# Minibinder mutations against a PepSY domain-containing protein

The target is a PepSY domain-containing protein from Alphaproteobacteria, possibly just one domain of it.

Target sequence: MLVIALGLATLGSSIAWSEDSDQAALIKALDGAKLTLWQGIAQVAKGTEVPIEAKYEMVRGKLMLSIYTSAKGFDTAAEDNSFNEYIGDVTTATWTPKKEVFADLKHIARSAQYHALLSMTKVRIPTIIQKASAQGTVLAVREKIRGGRPVFEVMVVQDNAIRPTFYDLATGEPTAG

Starting binder sequence: DDDDGDDDDDDEAVREIAPLLRQFFTAVEENEKNGDDDTARRVVEAYAEFHRGLRKHPTPKIFGALMKPFYEFFNQ

Here is the predicted structure of the unmutated complex.
């Protein structure tokens, strides 16, 4: 992990989404979305399966809805659990995502980070999405450490631009980030 | 006053889990820095140890209680 010089990288987390053409294409494509992030989560995360990340993304020119889960949630040993991706074109009349169970170390490690952060709080992703939806269309939600603080990072469309917003992981209350 | 669920077992659980939390996020930081299979494997292994610690202590107070040692570790 490179945590170098946050003073020089004050815009580091926001740079990842600053490409104007990619941002504009995603925002425009959202006009065709048939489901919200919350609705996508509700379709795939049933029983013990717990959402750990959700987002829209452009894949080969198509607007995809991607939901990431811990298959067995927080009460099952890590060795008996798995991390899943559900991804599908969200502009069709019926969203029929393809499920993948992650088998490579990179995706498993990233999923484990999100899962571990969520295991430290009772606050759940659907609650954060609902709070953030008052600010604009919710594009993505994930968990991260920002300036030594664990937060939910929620990307929203505001004023025809994608803006990061942050919620304290422990309380679910907005934070300046 | 009968039982508020904030007993000595909760404090003991946090003391036992906090080092695993630190070890896990140390592994995360190393993986973010290097991004190779060795550091990713260590994240997965440290995650399993941290999660195993949490499961040994299924107290209602563990949610949120780990935030104090987390903040102390990162903000020192």
């Amino acid at each position: 992990m490179l945590v170098i010089a946050l003073g020089l990288a004050t815009l580091g987390s926001s740079i990842a989404w600053s490409e104007d053409s990619d941002q504009a294409a995603l925002i425009k494509a959202l006009d065709g979305a048939k489901l919200t992030l919350w609705q996508g989560i509700a379709q795939v995360a049933k029983g013990t399966e717990v959402p750990i990340e959700a987002k829209y993304e452009m894949v080969r020119g198509k607007l995809m809805l991607s939901i990431y889960t811990s298959a067995k949630g927080f009460d099952t040993a890590a060795e008996d659990n798995s991390f899943n991706e559900y991804i599908g074109d969200v502009t069709t009349a019926t969203w029929t995502p393809k499920k993948e169970v992650f088998a490579d170390l990179k995706h498993i490690a990233r999923s484990a980070q999100y899962h571990a952060l969520l295991s430290m709080t009772k606050v759940r992703i659907p609650t954060i999405i609902q709070k953030a939806s008052a600010q604009g269309t919710v594009l993505a939600v994930r968990e991260k450490i920002r300036g030594g603080r664990p937060v939910f990072e929620v990307m929203v469309v505001q004023d025809n631009a994608i803006r990061p917003t942050f919620y304290d992981l422990a309380t679910g209350e907005p934070t300046a980030g | 006053d009968d039982d508020d669920g904030d007993d000595d077992d909760d404090d003991e659980a946090v003391r036992e889990i906090a080092p695993l939390l630190r070890q896990f996020f140390t592994a995360v930081e190393e993986n973010e820095k290097n991004g190779d299979d060795d550091t990713a494997r260590r994240v997965v292994e440290a995650y399993a140890e941290f999660h195993r610690g949490l499961r040994k202590h299924p107290t209602p107070k563990i949610f949120g209680a780990l935030m104090k040692p987390f903040y102390e570790f990162f903000n020192q």

Nothing here has been measured: all structures and effects on binding are computed predictions.

## 1. Arg41→His + Arg55→Tyr

In the binder's second helix, Arg41 rests on target Leu105, while Arg55 hydrogen-bonds to the backbone of target Asp75 and lies along Thr76 and Ala77. The mutant is a far poorer predicted binder. It cannot be placed reliably, perhaps because rigid rings substitute badly for long, flexible, charged side chains.

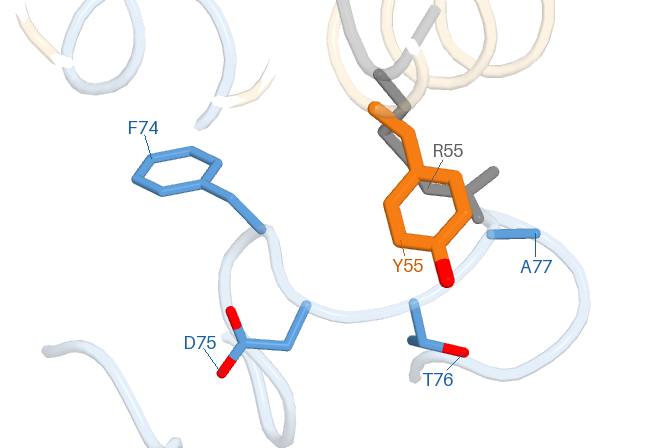
Arg55→Tyr beside target Phe74 to Ala77, with the old side chain gray, the new one orange and target residues blue. Each close-up shows one of several predicted models, with close polar atoms joined by dashes; the text goes by what most predictions agree on, which may be fewer bonds.

## 2. Gly35→Leu + Tyr71→His

Binder Gly35, in a loop, grazes target Lys106. Tyr71, in the third helix, covers target Pro150 and hydrogen-bonds to Asp168. Predicted affinity is much lower. No dependable binding mode emerges; leucine may strain the loop, or histidine may cover the proline less well.

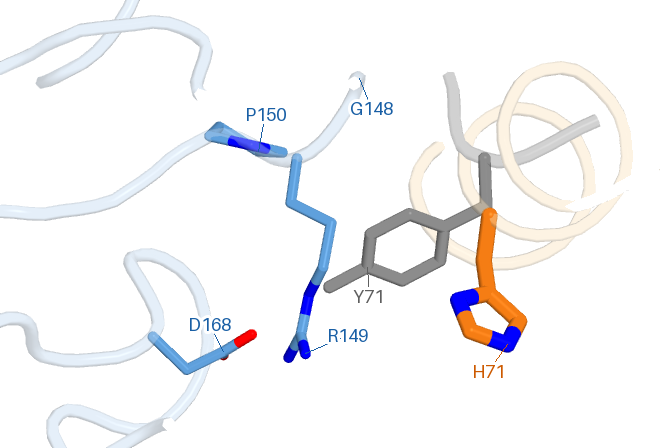
Tyr71→His with target Gly148, Arg149, Pro150 and Asp168.

## 3. Phe25→Pro + Val43→Ile + Arg55→Tyr

Binder Phe25, in the first helix, sits against target Leu117 and Ile145. Val43 meets target Ala109, and Arg55 holds the loop at Asp75. The combination is predicted to weaken binding greatly. The complex is too uncertain to read, but proline is a suspect, since it removes a hydrophobic ring and tends to break helices.

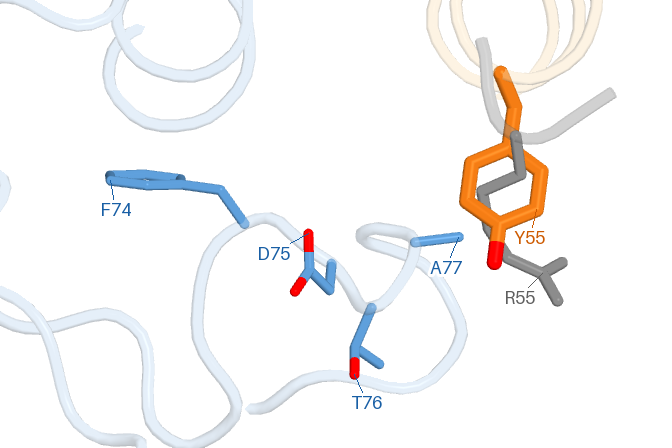
Arg55→Tyr near target Phe74, Asp75, Thr76 and Ala77.

## 4. Val44→Ile + Arg52→Glu + Phe70→His

Binder Val44 touches target Ile108 and Ala109, Arg52 forms a salt bridge with target Glu79, and Phe70 nestles against target Met120, Ile145 and Pro150. The result is a predicted loss. The binder shifts: Ile44 keeps its partners, Glu52 has none, and His70 trades hydrophobic packing for a hydrogen bond to the backbone of target Gly148. Other third-helix contacts loosen. Both the charge reversal and the more polar ring could contribute.

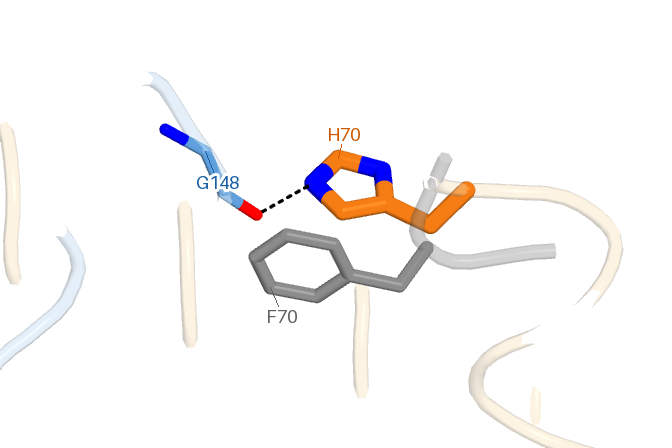
Phe70→His near target Gly148, with the old binder superposed on the new pose.

## 5. Asn31→Asp + Phe63→His

Binder Asn31 brushes target Ala109 and Gln113, while Phe63 leans on target Ser119, Thr121 and Lys122. This pair is predicted to strengthen binding and becomes the parent sequence. His63 hydrogen-bonds to the backbone of target Ser119 and touches Met120, which binder Leu66 releases. Asp31 remains peripheral. A ring able to hydrogen-bond may suit this polar edge, though neither mutation is tested alone.

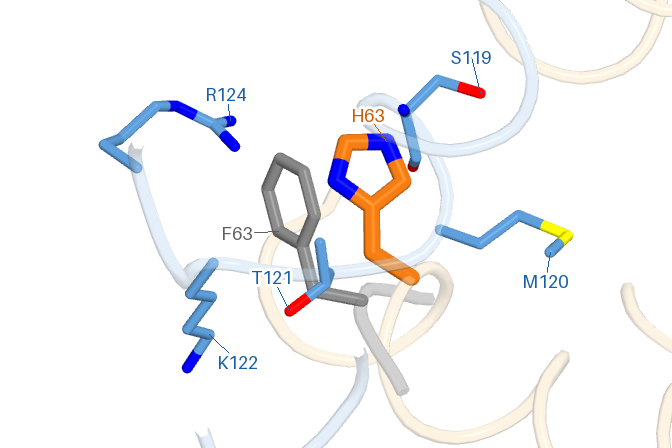
Phe63→His with target Ser119, Met120, Thr121, Lys122 and Arg124.

## 6. Arg55→Met + Tyr71→Gln + Asn75→Tyr

Binder Arg55 hydrogen-bonds to the target loop at Asp75, Tyr71 covers target Pro150, and Asn75 skims target Gly147 and Gly148. Predicted affinity is lower. Met55 follows the loop without the hydrogen bond, Gln71 leaves the proline, and Tyr75 only grazes target Arg149. Binder His51 also loses target Ala78. The new side chains apparently offer little in exchange for what is lost.

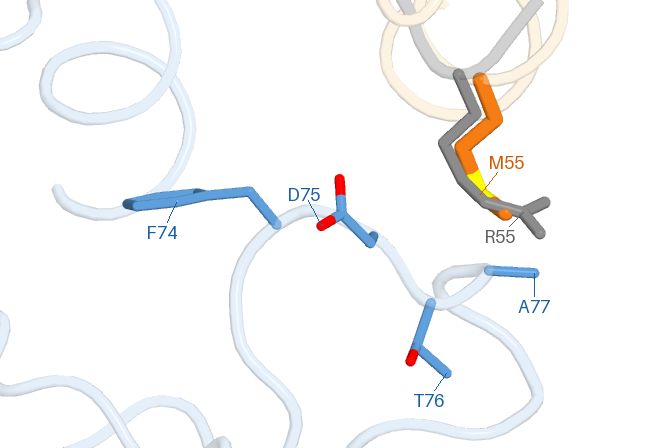
Arg55→Met alongside target Phe74 to Ala77.

## 7. Phe24→Asp + Phe74→Ser

Binder Phe24 lies on the target helix at Gln113 and Ala116, and binder Phe74 contacts target Ile145 and Gly148. These mutations are predicted to be very harmful. The model finds no convincing complex, plausibly because small polar groups leave both surfaces uncovered and burying aspartate is costly.

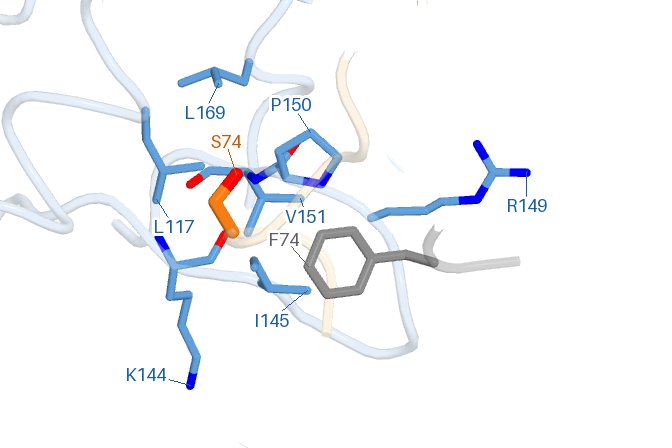
Phe74→Ser, superposed on the parent's pose, with target residues including Leu117, Ile145, Pro150 and Leu169.

## 8. Phe50→Leu + Gly53→Ala + Phe74→Met

Binder Phe50 touches target Ala116 and Met120, Gly53 has no lasting partner, and Phe74 meets target Ile145 and Gly148. A large predicted loss follows. Met74 preserves its contacts and Ala53 makes none, but Leu50 only just reaches target Ala116. Binder Leu54 and Leu66 now meet target Met120, yet may not compensate for the missing ring at position 50.

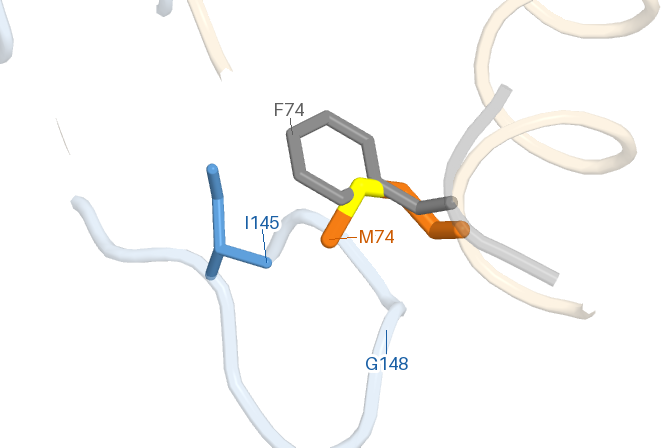
Binder Phe74→Met with target Ile145 and Gly148.

## 9. Phe25→His + Val43→Ala + Arg55→Lys

Binder Phe25 covers target Leu117 and Ile145, Val43 touches target Ala109, and Arg55 grips the backbone of target Asp75. Predicted affinity is far lower. No trustworthy structure results. A polar ring may suit the hydrophobic patch poorly, although the smaller Ala43 or the loss of arginine could also matter.

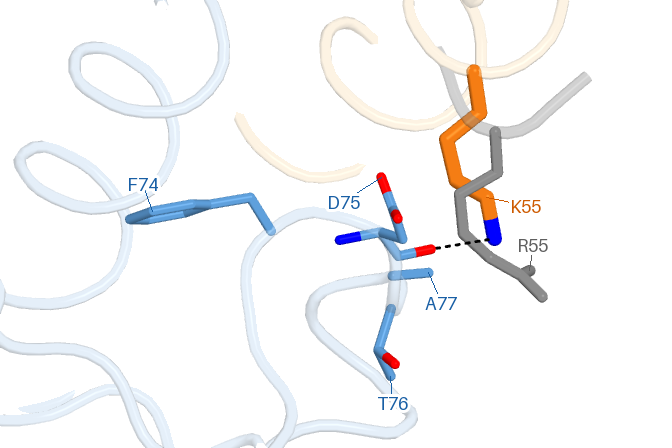
Arg55→Lys beside target Phe74 to Ala77.

## 10. Asp9→Glu + Val43→Ala + Phe50→Leu

Binder Asp9 makes no regular target contact, whereas Val43 and Phe50 face the target helix at Ala109, Ala116 and Met120. The mutant is predicted to bind much more weakly. Its placement is uncertain. Target alanines offer little bulk, so shrinking the side chains opposite them may leave gaps.

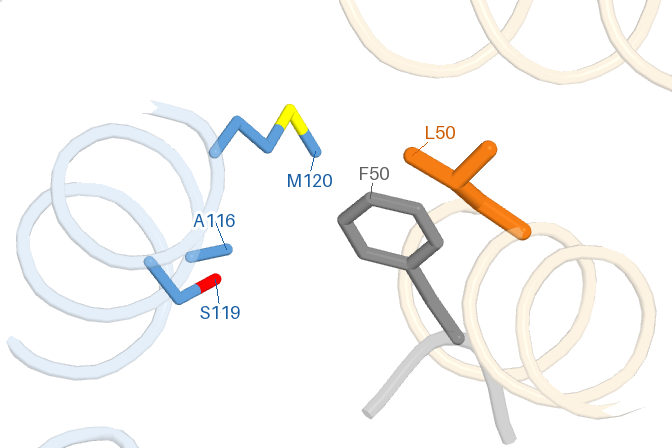
Phe50→Leu with target Ala116, Ser119 and Met120.

## 11. Asp10→Lys + Asp37→Glu + Leu54→Ile

Binder Asp10 has no stable target partner, Asp37 only brushes target Leu105, and Leu54 skims target Ser119. The set is predicted to be helpful and is carried into the parent sequence. Glu37 settles against target Leu105, probably thanks to its extra methylene, and binder Leu66 regains target Met120. Lys10 and Ile54 add no contacts, but their contributions cannot be separated out.

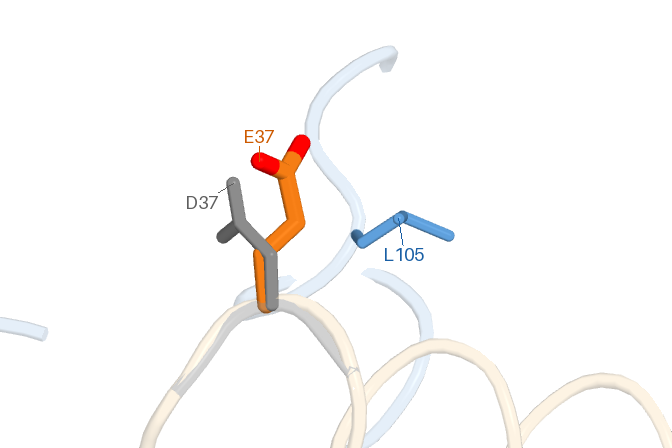
Asp37→Glu next to target Leu105.

## 12. Ala48→Lys + His51→Lys + Phe74→Met

Binder Ala48 lightly touches target Ala78 and Glu79. His51 hydrogen-bonds to the backbones of target Phe74 and Thr76, and binder Phe74 rests on target Ile145 and Gly148. This is a much poorer predicted binder. Lys48 presses on target Ala78 and Glu79, Lys51 keeps only the hydrogen bond to target Phe74, and Met74 slips off target Ile145. Binder His63 loses its hold on target Ser119 to Thr121, suggesting that the combination unsettles the wider interface.

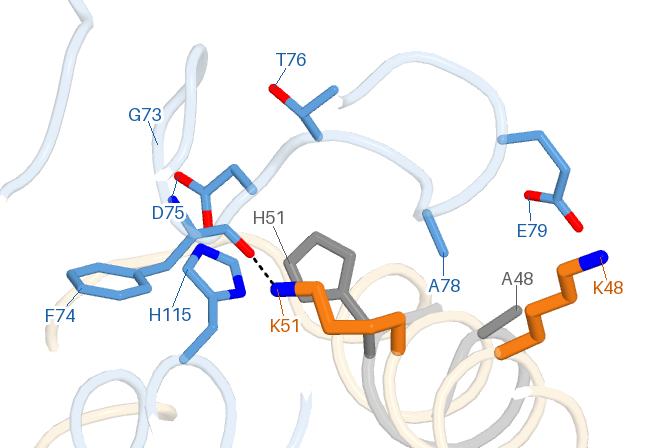
His51→Lys and Ala48→Lys with target residues including Phe74, Thr76, Ala78 and Glu79.

## 13. Met67→Leu + Tyr71→Phe

Binder Met67 fits among target Met120, Pro150 and Ala170, and Tyr71 lies against target Arg149 and Pro150. The pair is predicted to weaken binding sharply. Leu67 keeps methionine's partners and adds target Leu169, while Phe71 retains only target Arg149. Branched leucine may keep the neighbouring ring off the proline, but the contacts hardly explain so large an effect.

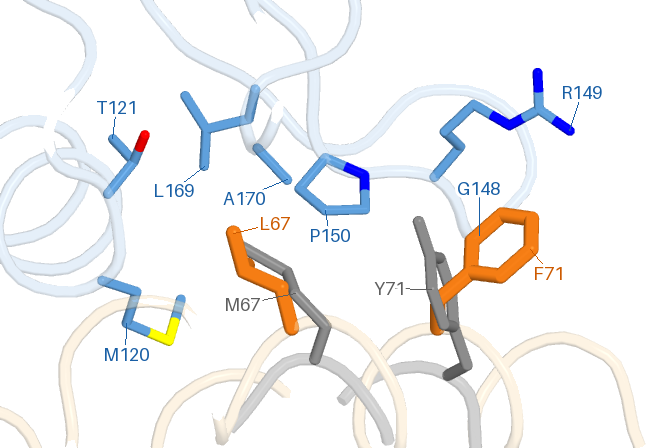
Met67→Leu and Tyr71→Phe with target residues including Met120, Arg149, Pro150, Leu169 and Ala170.

## 14. Gly53→Ala + Arg55→Lys + Met67→Leu

Binder Gly53 is free of the target, Arg55 binds the target loop at Asp75, and Met67 contacts target Met120, Pro150 and Ala170. The predicted loss is large. Ala53 stays free, Lys55 leaves the loop, and Leu67 loses the proline. The binder shifts, gaining a hydrogen bond from Glu29 to the backbone of target Gly148 but shedding contacts at Val43, Val44 and Tyr47. Lysine may be unable to anchor the loop as arginine does.

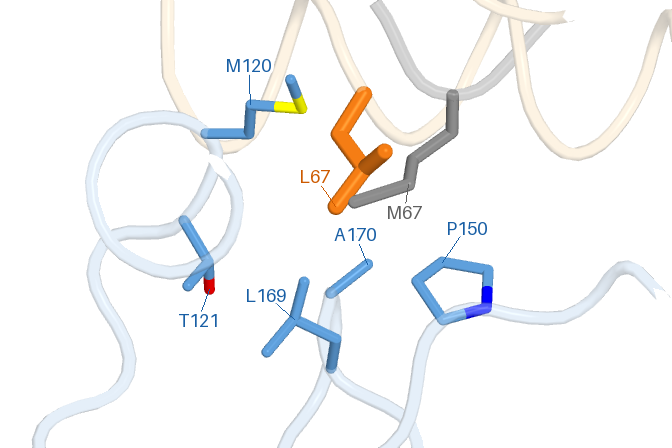
Met67→Leu with target Met120, Thr121, Pro150, Leu169 and Ala170.

## 15. His51→Lys + Tyr71→Phe + Phe74→Met

Binder His51 hydrogen-bonds to the backbones of target Phe74 and Thr76, Tyr71 touches target Arg149 and Pro150, and binder Phe74 meets target Ile145 and Gly148. Predicted affinity is higher, and this mutant becomes the parent sequence. Lys51 keeps the bond to target Phe74. Phe71 lies on target Pro150, Leu169 and Ala170, and Met74 bridges target Ile145 and Pro150. The binder's first helix gains contacts, while Phe50 loses its own.

All three mutations appear in earlier predicted losses, so context matters. Mutant 12 differs only in having Lys48 and Tyr71. Phenylalanine may enter the hydrophobic patch more readily without a hydroxyl, or Lys48 may be disruptive.

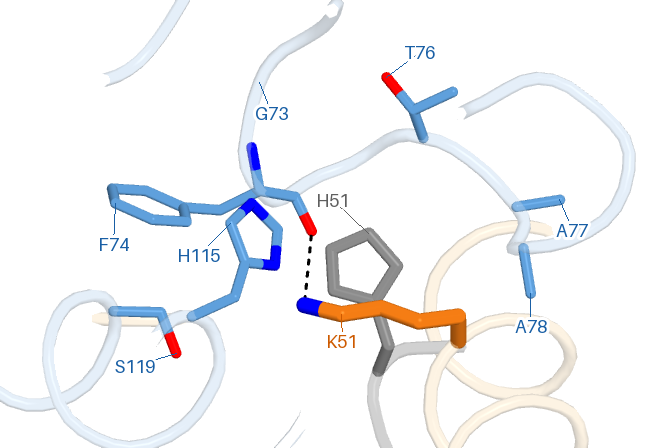
His51→Lys with target residues including Phe74, Thr76, Ala77 and His115.

## 16. Ala48→Lys + Ala65→Arg + Met67→Leu

Binder Ala48 grazes target Ala78, Ala65 has no steady partner, and Met67 now rests on target Met120 and Thr121. The combination is predicted to be strongly harmful. Lys48 and Arg65 add little, while Leu67 swaps target Thr121 for Leu169 and Ala170. Binder Phe24, Phe25 and Lys51 each lose a contact as others form nearby. Leucine may intrude on the patch used by Phe71.

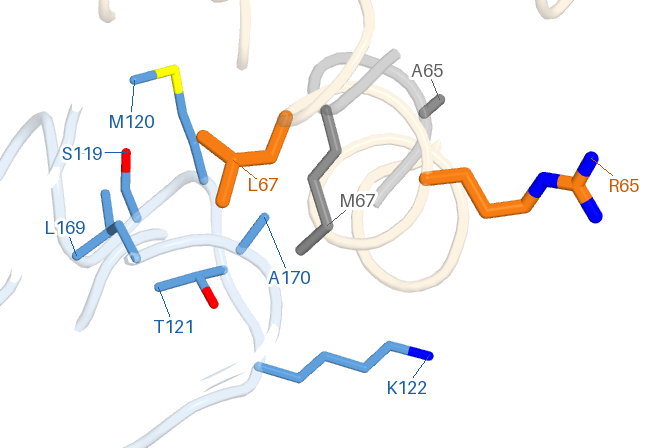
Met67→Leu and Ala65→Arg with target Ser119 to Lys122, Leu169 and Ala170.

## 17. Gly53→Ala + Met67→Leu + Lys68→Glu

Binder Gly53 and Lys68 make no persistent target contact, and Met67 touches target Met120 and Thr121. Predicted affinity is again much lower. Ala53 and Glu68 stay clear of the target, and Leu67 again moves toward target Leu169 and Ala170. Binder Phe24, Phe25 and Lys51 lose the same contacts as in mutant 16, despite gains at Tyr47, Phe50 and Arg55. The repetition implicates leucine, although it is never tested alone.

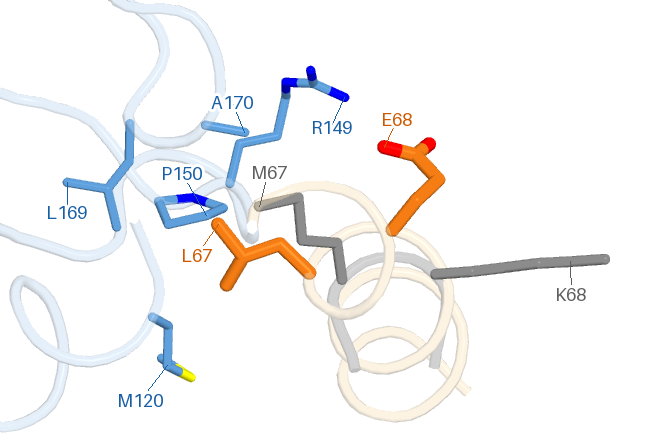
Met67→Leu and Lys68→Glu with target Met120, Arg149, Pro150, Leu169 and Ala170, the old binder superposed on the new pose.

## What the predictions favor

The best design is mutant 15, which also carries the mutations of mutants 5 and 11. It is a far better predicted binder than the start, with a confidently modelled interface.

Final binder sequence: DDDDGDDDDKDEAVREIAPLLRQFFTAVEEDEKNGDEDTARRVVEAYAEFKRGIRKHPTPKIHGALMKPFFEFMNQ

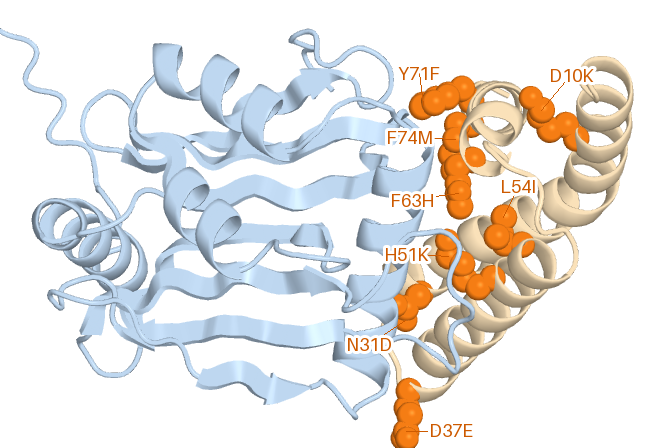
The final complex, with the target pale blue, the binder pale orange and side chains that differ from the start as orange spheres.

The predictions favor broad hydrophobic cover of the target helix from Leu105 to Met120. Binder Phe24, Phe25 and Tyr47 supply rings, Val43 and Val44 fit against the target's Ala109, and Glu37 and Arg41 reach its Leu105. The binder's third helix covers target Met120, Ile145, Pro150 and Leu169, with flexible methionines at 67 and 74 and phenylalanines at 70 and 71.

The target loop from Phe74 to Asp80 calls for hydrogen-bond donors and positive charge. Binder Lys51 and His63 bond to its backbone, while Arg52 and Arg55 form salt bridges with target Glu79 and Asp80.

Because mutations always come in groups, the cautions rest on association. The predictions argue against leucine at binder positions 50 and 67, lysine at 48, alanine at 53, a negative charge at 52, replacing Val43 or Arg55, proline at 25, and polar side chains at 24, 25, 70 or 74.